# A nanobody against a Terriglobia plasmid stabilization system protein

Target, a plasmid stabilization system protein from Terriglobia: MKIEFLPRAEGDIIRQFRYYLVEQEAPMTAMRFREAVIESVKHLQPHPPIGSLFPGSIPGLRSWPVKGFEMIRIYYFEAPGCLRVVRVLHGKREVRRILKWEE

Starting nanobody, numbered sequentially along its chain: QVQLVESGGGLVQAGGSLRLSCAASGFTVRRYIMAWYRQAPGKEREWVAAIVPEGGETKYADSVKGRFTISRDNAKNTVYLQMNSLKPEDTAVYYCYVVTIHDYWGQGTQVTVSA

Here is the predicted structure of the unmutated complex.
């Protein structure tokens, strides 16, 4: 099964990396965050349904916390032969606004 | 296809200078966080410097602040590391790195600083 990060998900990761590197002046934290995202997605790869179902406009969308950065969640769905990461977002209110959460 | 090719390493006496280059292809260096890492024999790879996209703000490891300068030339799609006041402790293989979801590393260039 392939892992695919959609462009907005890649942008989310880089934006958070920049925050640690520049705003917090924490380059080791920045590197650890990027590694944690990759490791968390690899953890999902053999068993995609372990993430919590996130109701919204994208059918089958699930979420999973980034290990060591649990306020940040990976939003993903399974496509044929592929795990697609849609977003990597901090905080529930941002998620509802951005992913147009229903109900 | 992403490629990173480092050059400019060599043997230099302590107190000397070198300029490393990292020619990139397959992506635009302006759009990504670019970094230099180094690895001395028997040690783990350590971060040296980074330059952020667009505005080009730079960050450095404490061990190199004031001596090393990371820069980029967007027209040549190339990142540089200017290394001044070199010390024997700076001896390492230097690697260019682009911060993405993939691990893209250059093959490295050897820097050797003799006492």
């Amino acid at each position: 099964m392939k892992i695919e990060f959609l462009p907005r998900a890649e942008g989310d990761i880089i934006r958070q990396f920049r925050y640690y590197l520049v705003e917090q002046e924490a380059p080791m934290t920045a590197m650890r965050f990027r590694e944690a995202v990759i490791e968390s997605v690899k953890h999902l790869q053999p068993h995609p349904p372990i993430g919590s179902l996130f109701p919204g406009s994208i059918p089958g969308l699930r979420s999973w916390p980034v290990k060591g950065f649990e306020m940040i969640r990976i939003y993903y769905f399974e496509a044929p032969g592929c795990l697609r990461v849609v977003r990597v977002l901090h905080g529930k209110r941002e998620v509802r606004r951005i992913l147009k959460w229903e109900e | 296809q992403v490629q990173l090719v480092e050059s400019g390493g060599g043997l230099v006496q302590a107190g000397g200078s070198l300029r490393l280059s990292c020619a990139a292809s397959g992506f635009t260096v302006r759009r990504y966080i670019m970094a230099w890492y180094r690895q001395a024999p028997g040690k783990e790879r350590e971060w040296v410097a980074a330059i952020v996209p667009e505005g080009g703000e730079t960050k450095y490891a404490d061990s190199v602040k004031g001596r090393f300068t990371i820069s980029r030339d967007n027209a040549k799609n190339t990142v540089y590391l200017q290394m001044n006041s070199l010390k024997p402790e700076d001896t390492a293989v230097y690697y260019c790195y682009v911060v993405t979801i993939h691990d893209y590393w250059g093959q490295g260039t050897q820097v050797t600083v003799s006492a």

All structures and effects on binding described here are computed predictions, not measurements.

## CDR1 and CDR2 near the target's R18

The first variant makes the swap P53T in the nanobody's CDR2, where the proline only grazes target R18. The complex is predicted to be about as stable as before. The threonine finds no lasting contact, so little seems to be lost or gained. The starting design remains the template, meaning the best design so far and the one on which each new swap is made.

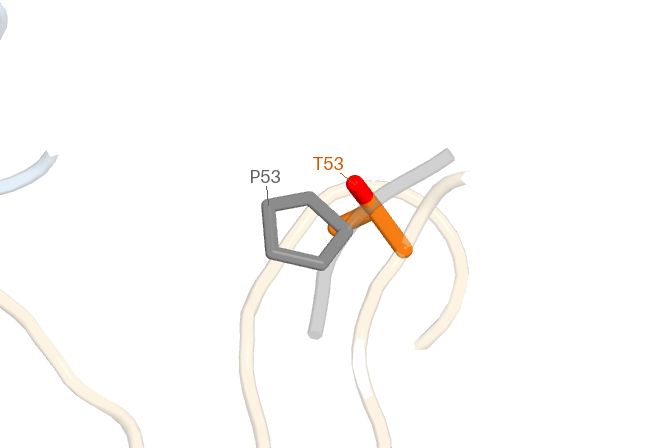
P53T, with the old side chain in gray and the new one in orange; target residues, blue in these close-ups, are too distant to be drawn here. In every panel, a dashed line is a polar contact in that particular model; the text goes by what most predictions agree on, which may be fewer bonds.

In CDR1, I33W replaces an isoleucine that rests against target F17 and R18. This variant is expected to be a much weaker binder. It has no reliable modelled pose, so its contacts cannot be read, but the large indole ring plausibly does not fit the space that isoleucine fills.

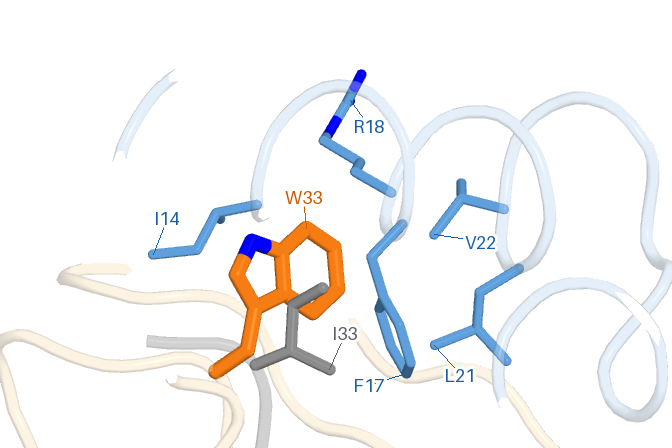
I33W beside target I14, F17, R18, L21 and V22.

The binder's V52, in CDR2, also lies against target R18, and the next swap is V52Q. The change is predicted to destabilize the complex severely, leaving no trustworthy arrangement of the two proteins. Glutamine is longer and more polar than valine, and may suit neither the space nor the nonpolar character of nearby target L21 and V22.

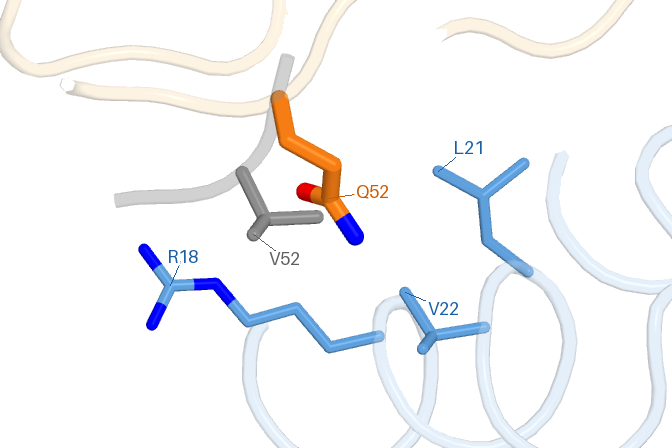
V52Q with target R18, L21 and V22.

## CDR3 and the flanks of CDR2

I101P alters a CDR3 residue that touches target F5 and makes a backbone hydrogen bond to target R34. The variant is expected to bind about as well as the template, and the swap is not kept. Proline loses the hydrogen bond but nestles against target F5, E10 and I13, so the wider packing may offset the loss.

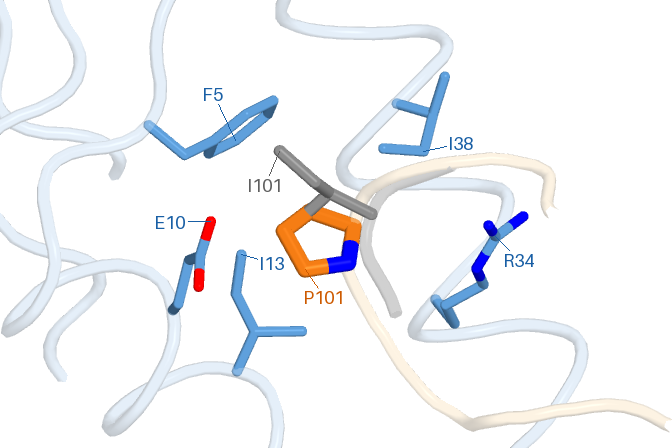
I101P among target F5, E10, I13, R34 and I38.

At the far end of CDR2, the binder's K59 leans on target V22 and forms a salt bridge with target E25. With K59R, the nanobody is expected to be a stronger binder, and this variant becomes the template. Arginine gives up the salt bridge, instead hydrogen bonding to the backbone of target L21 and V22 while packing against both. Its broad guanidinium group probably suits the exposed carbonyls where this helix ends.

Other contacts shift too. Binder E54 gains a salt bridge with target R18, binder Y97 leaves target M31, and binder I101 loses its backbone bond to target R34. The gain may therefore not be entirely local.

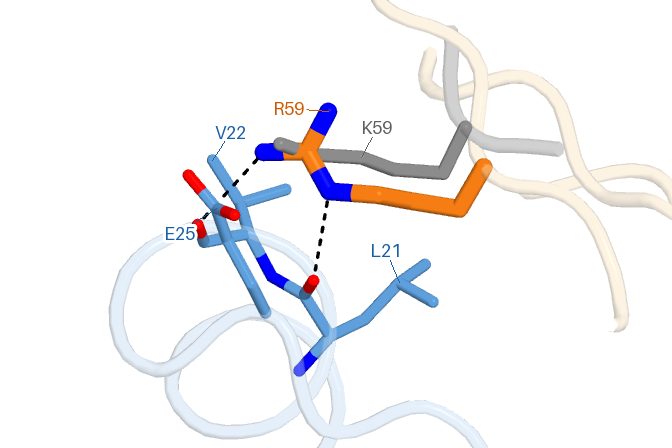
K59R next to target L21, V22 and E25.

V99F puts an aromatic ring in place of a CDR3 valine that sits against target F17. The prediction is a less stable complex. Phenylalanine keeps the F17 contact and also reaches target M31, while the salt bridge to target R18 passes from binder E54 to E57. The contacts do not explain the decline, though the ring may crowd a site that valine already fills.

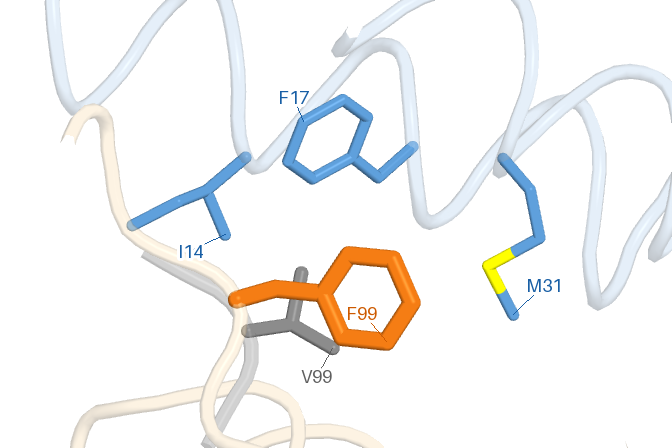
V99F with target I14, F17 and M31.

In the current template, binder V52 rests on target V22. Swapping it for phenylalanine, V52F, is expected to give a far weaker binder, and no dependable pose emerges. Since both a polar and a hydrophobic replacement fare badly here, their shared excess of size over valine is the likeliest cause.

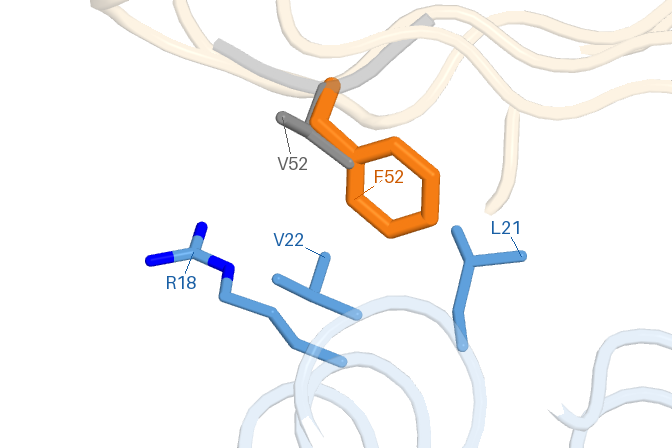
V52F laid onto the template's pose, with target R18, L21 and V22.

## CDR3 between the target's E10 and R34

The binder's D103 forms a salt bridge with target R34, and D103E lengthens it by a methylene while keeping the charge. This swap is predicted to destabilize the complex. Glutamate makes only glancing contact with R34, which suggests that the bridge depends on the exact reach of aspartate as well as its charge.

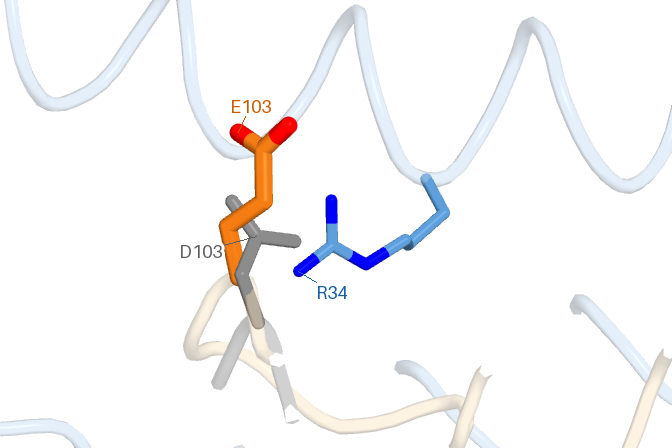
D103E and target R34.

I101S introduces a small polar side chain where the template's isoleucine packs against target F5, E10 and I13. A weaker binder is expected. Serine stays in touch with F5 and E10 and hydrogen bonds to E10 through both backbone and side chain, and binder Y32 comes to rest on target I14. The I13 contact disappears, however, and the new bonds may not repay the loss of so much nonpolar bulk.

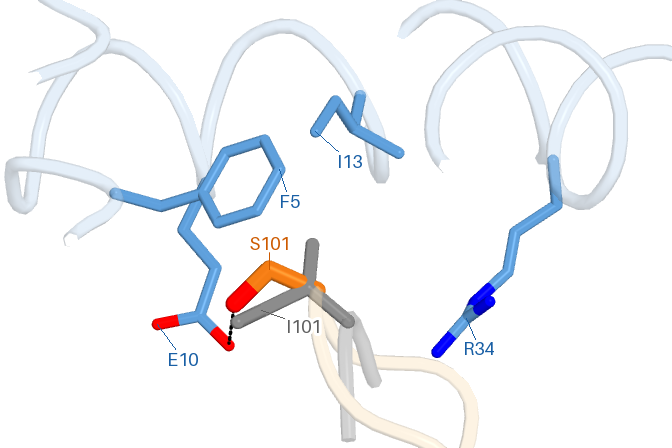
I101S among target F5, E10, I13 and R34.

D103T exchanges the aspartate that pairs with target R34 for a neutral threonine. The complex is predicted to lose stability. Threonine hardly reaches R34 and has no charge to offer it, so the missing salt bridge is the probable reason.

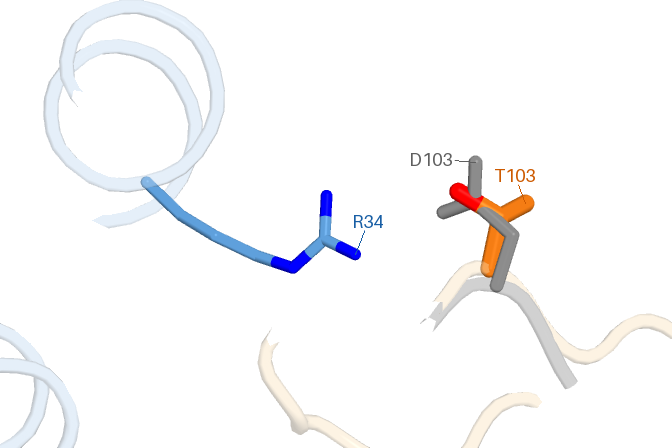
D103T beside target R34.

## The target's I14 to V22 helix face and R34

I33R places a long, positive side chain at the CDR1 position that lies against target F17 and R18. The variant is expected to be a much weaker binder, with no credible pose to inspect. A charge buried beside a phenyl ring and close to the target's own arginine would be costly, and the extra length may add to the problem.

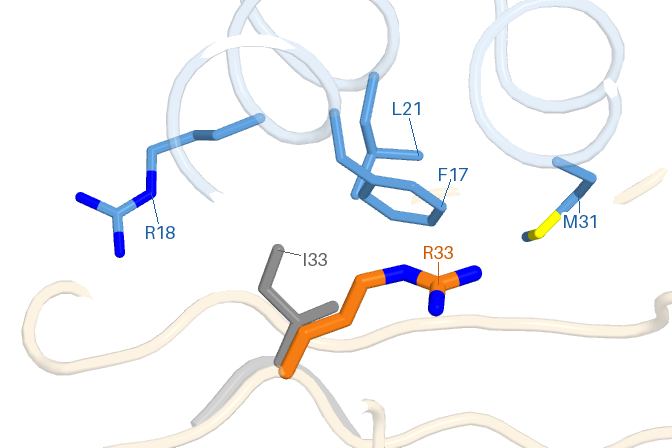
I33R laid onto the template's pose, with target F17, R18, L21 and M31.

The binder's P53 has no steady contact with the target in this template, and the next variant carries P53Y. The swap is predicted to stabilize the complex, and it joins K59R in the template. Tyrosine packs against target I14 and R18, while binder E57 takes over from E54 as the salt bridge partner of R18. An aromatic ring can lie along both an aliphatic side chain and an arginine, and it probably spans a gap that proline and threonine are too short to cross.

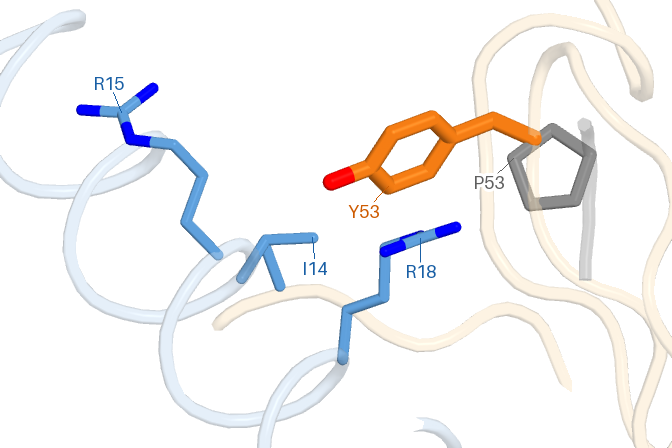
P53Y with target I14, R15 and R18.

D103V sets a hydrophobic residue where the binder's aspartate bridges to target R34. A large drop in the stability of the complex is predicted. Valine only brushes R34 and can neither balance its charge nor accept a hydrogen bond through its side chain, which likely accounts for the result.

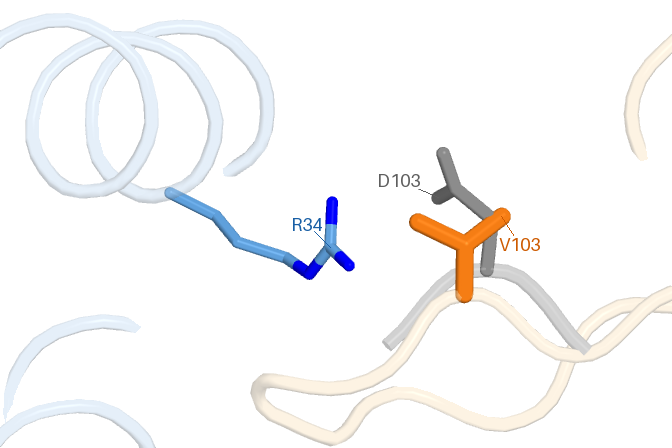
D103V and target R34.

Binder T100, in CDR3, holds target R34 through a backbone hydrogen bond. The T100E variant is expected to be a far weaker binder, and its placement on the target is too uncertain to interpret. A backbone bond need not depend on the side chain, so the trouble may lie in bringing a longer, negative group near target E10 and I14, or in a change to the loop's shape.

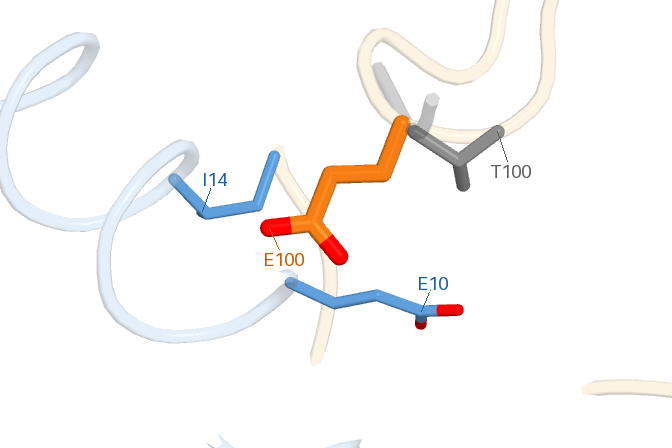
T100E laid onto the template's pose, with target E10 and I14.

Binder I33 now contacts target I14 as well as F17 and R18, and I33Q replaces it with a neutral polar residue. This is predicted to destabilize the complex greatly, again without a reliable pose. Tryptophan, arginine and glutamine differ widely, but all are longer than isoleucine, unbranched at the beta carbon and partly polar. The site appears to need a compact aliphatic side chain.

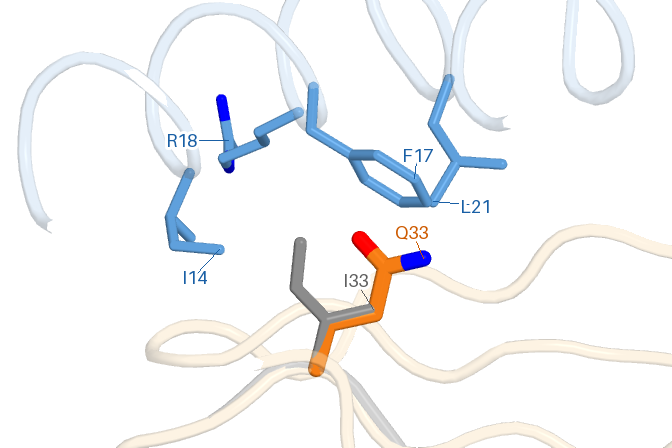
I33Q laid onto the template's pose, with target I14, F17, R18 and L21.

R59Y changes the CDR2 arginine that packs against target L21 and V22 and hydrogen bonds to their backbone. The resulting nanobody is expected to be a much weaker binder. Tyrosine retains only the packing against V22. Together with the lysine comparison, this suggests that the position earns its value by bonding to the end of the helix, which a rigid, neutral ring does not do here.

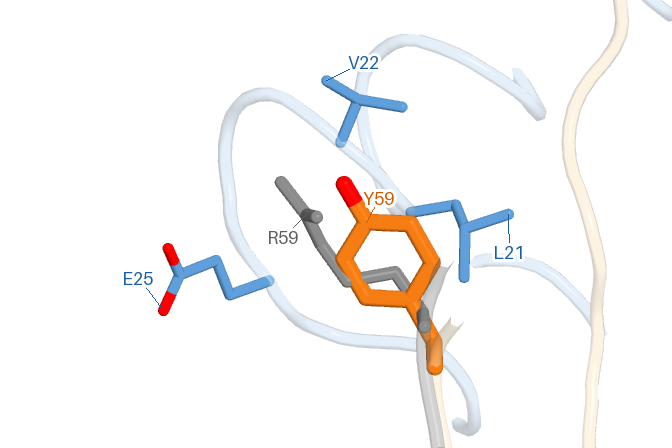
R59Y next to target L21, V22 and E25.

## The target's F5, E10 and R34

D103T comes up again, this time on the template containing Y53, where the aspartate still forms its salt bridge with target R34. Here the swap is predicted to destabilize the complex sharply. Threonine does hydrogen bond to R34, while binder V52 gains contact with target R18 and binder I101 loses contact with target E10. A neutral hydrogen bond seems a poor substitute for the charged pair, although the contacts leave it unclear why the penalty is larger on this template.

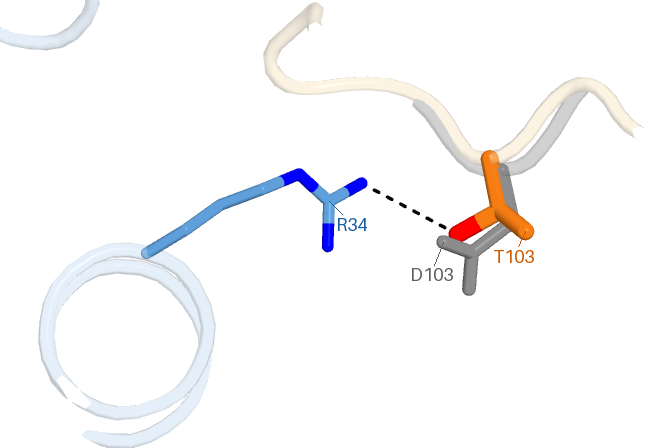
D103T in the Y53 background, with target R34.

In the template, binder I101 lies against target F5 and E10 and has regained its backbone hydrogen bond to target R34. I101R is expected to make a far weaker binder. Arginine keeps those contacts and adds a backbone bond to E10, and binder Y32 meets target I14, so the contacts alone do not account for the outcome. No salt bridge forms with E10, and a long, charged side chain may be poorly accommodated between the nonpolar F5 and the positive R34.

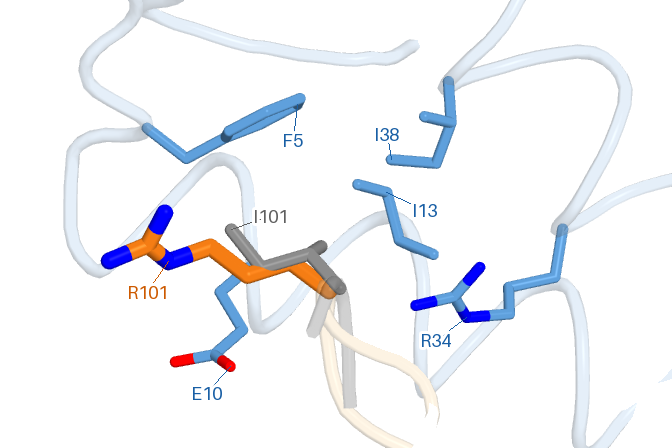
I101R among target F5, E10, I13, R34 and I38.

I101T replaces the same isoleucine, with its packing on target F5 and E10 and backbone bond to target R34, by a smaller residue bearing a hydroxyl. The swap is predicted to stabilize the complex and is carried forward. Threonine preserves these contacts and hydrogen bonds to E10 through both backbone and side chain.

Binder Y32 also settles against target I14, but it does so with serine and arginine too, so that contact cannot explain the gain by itself. Serine, tried on an earlier template, makes similar bonds to E10. Threonine's advantage is probably that it supplies the hydroxyl while retaining a branched shape and a methyl group for packing.

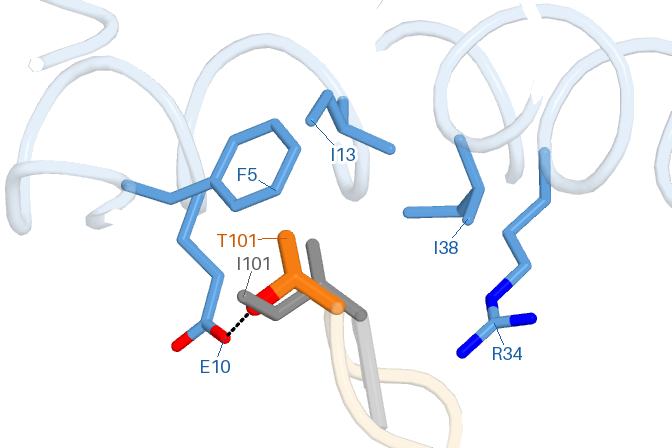
I101T among target F5, E10, I13, R34 and I38.

## The resulting design

The best design overall combines P53Y, K59R and I101T. It is expected to be a much stronger binder than the starting nanobody, and its interface is modelled with confidence.

Its sequence is: QVQLVESGGGLVQAGGSLRLSCAASGFTVRRYIMAWYRQAPGKEREWVAAIVYEGGETRYADSVKGRFTISRDNAKNTVYLQMNSLKPEDTAVYYCYVVTTHDYWGQGTQVTVSA

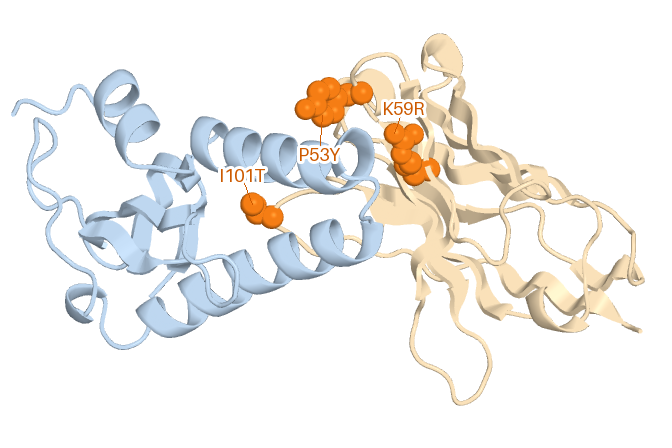
The whole final complex, with the target in pale blue, the binder in pale orange and the side chains that differ from the start as orange spheres.

## What this target wants from a binder

The predictions favor compact, branched, nonpolar side chains against the target's helical face of I14, F17, R18, L21 and V22. Binder I33, V52 and V99 provide them, and every replacement tried at these positions is predicted to weaken binding. Binder A50 covers target L21, while framework residues Y37 and W47 cover target M31, with W47 also touching target P27. These last three binder positions are untested.

The predicted gains lie around that core. Binder position 53 favors a side chain such as tyrosine that can reach target I14 and R18. Position 59 favors arginine, which bonds to the backbone of target L21 and V22. Position 101 favors threonine, which both packs against target F5 and hydrogen bonds to target E10.

Target R34 is the main polar anchor, held by the backbone of binder T100, T101 and H102, a hydrogen bond from Y97 and a salt bridge from D103. Aspartate is favored at 103 over every alternative tried, even though it sits near the like-charged target E35.

The predictions argue against enlarging binder positions 33, 52 or 99, placing glutamate at 100, using serine or arginine at 101, putting tyrosine at 59, or lengthening or neutralizing D103. Additional contacts alone do not reliably signal a better design here, and the size and shape of the side chain making them appear to matter as much.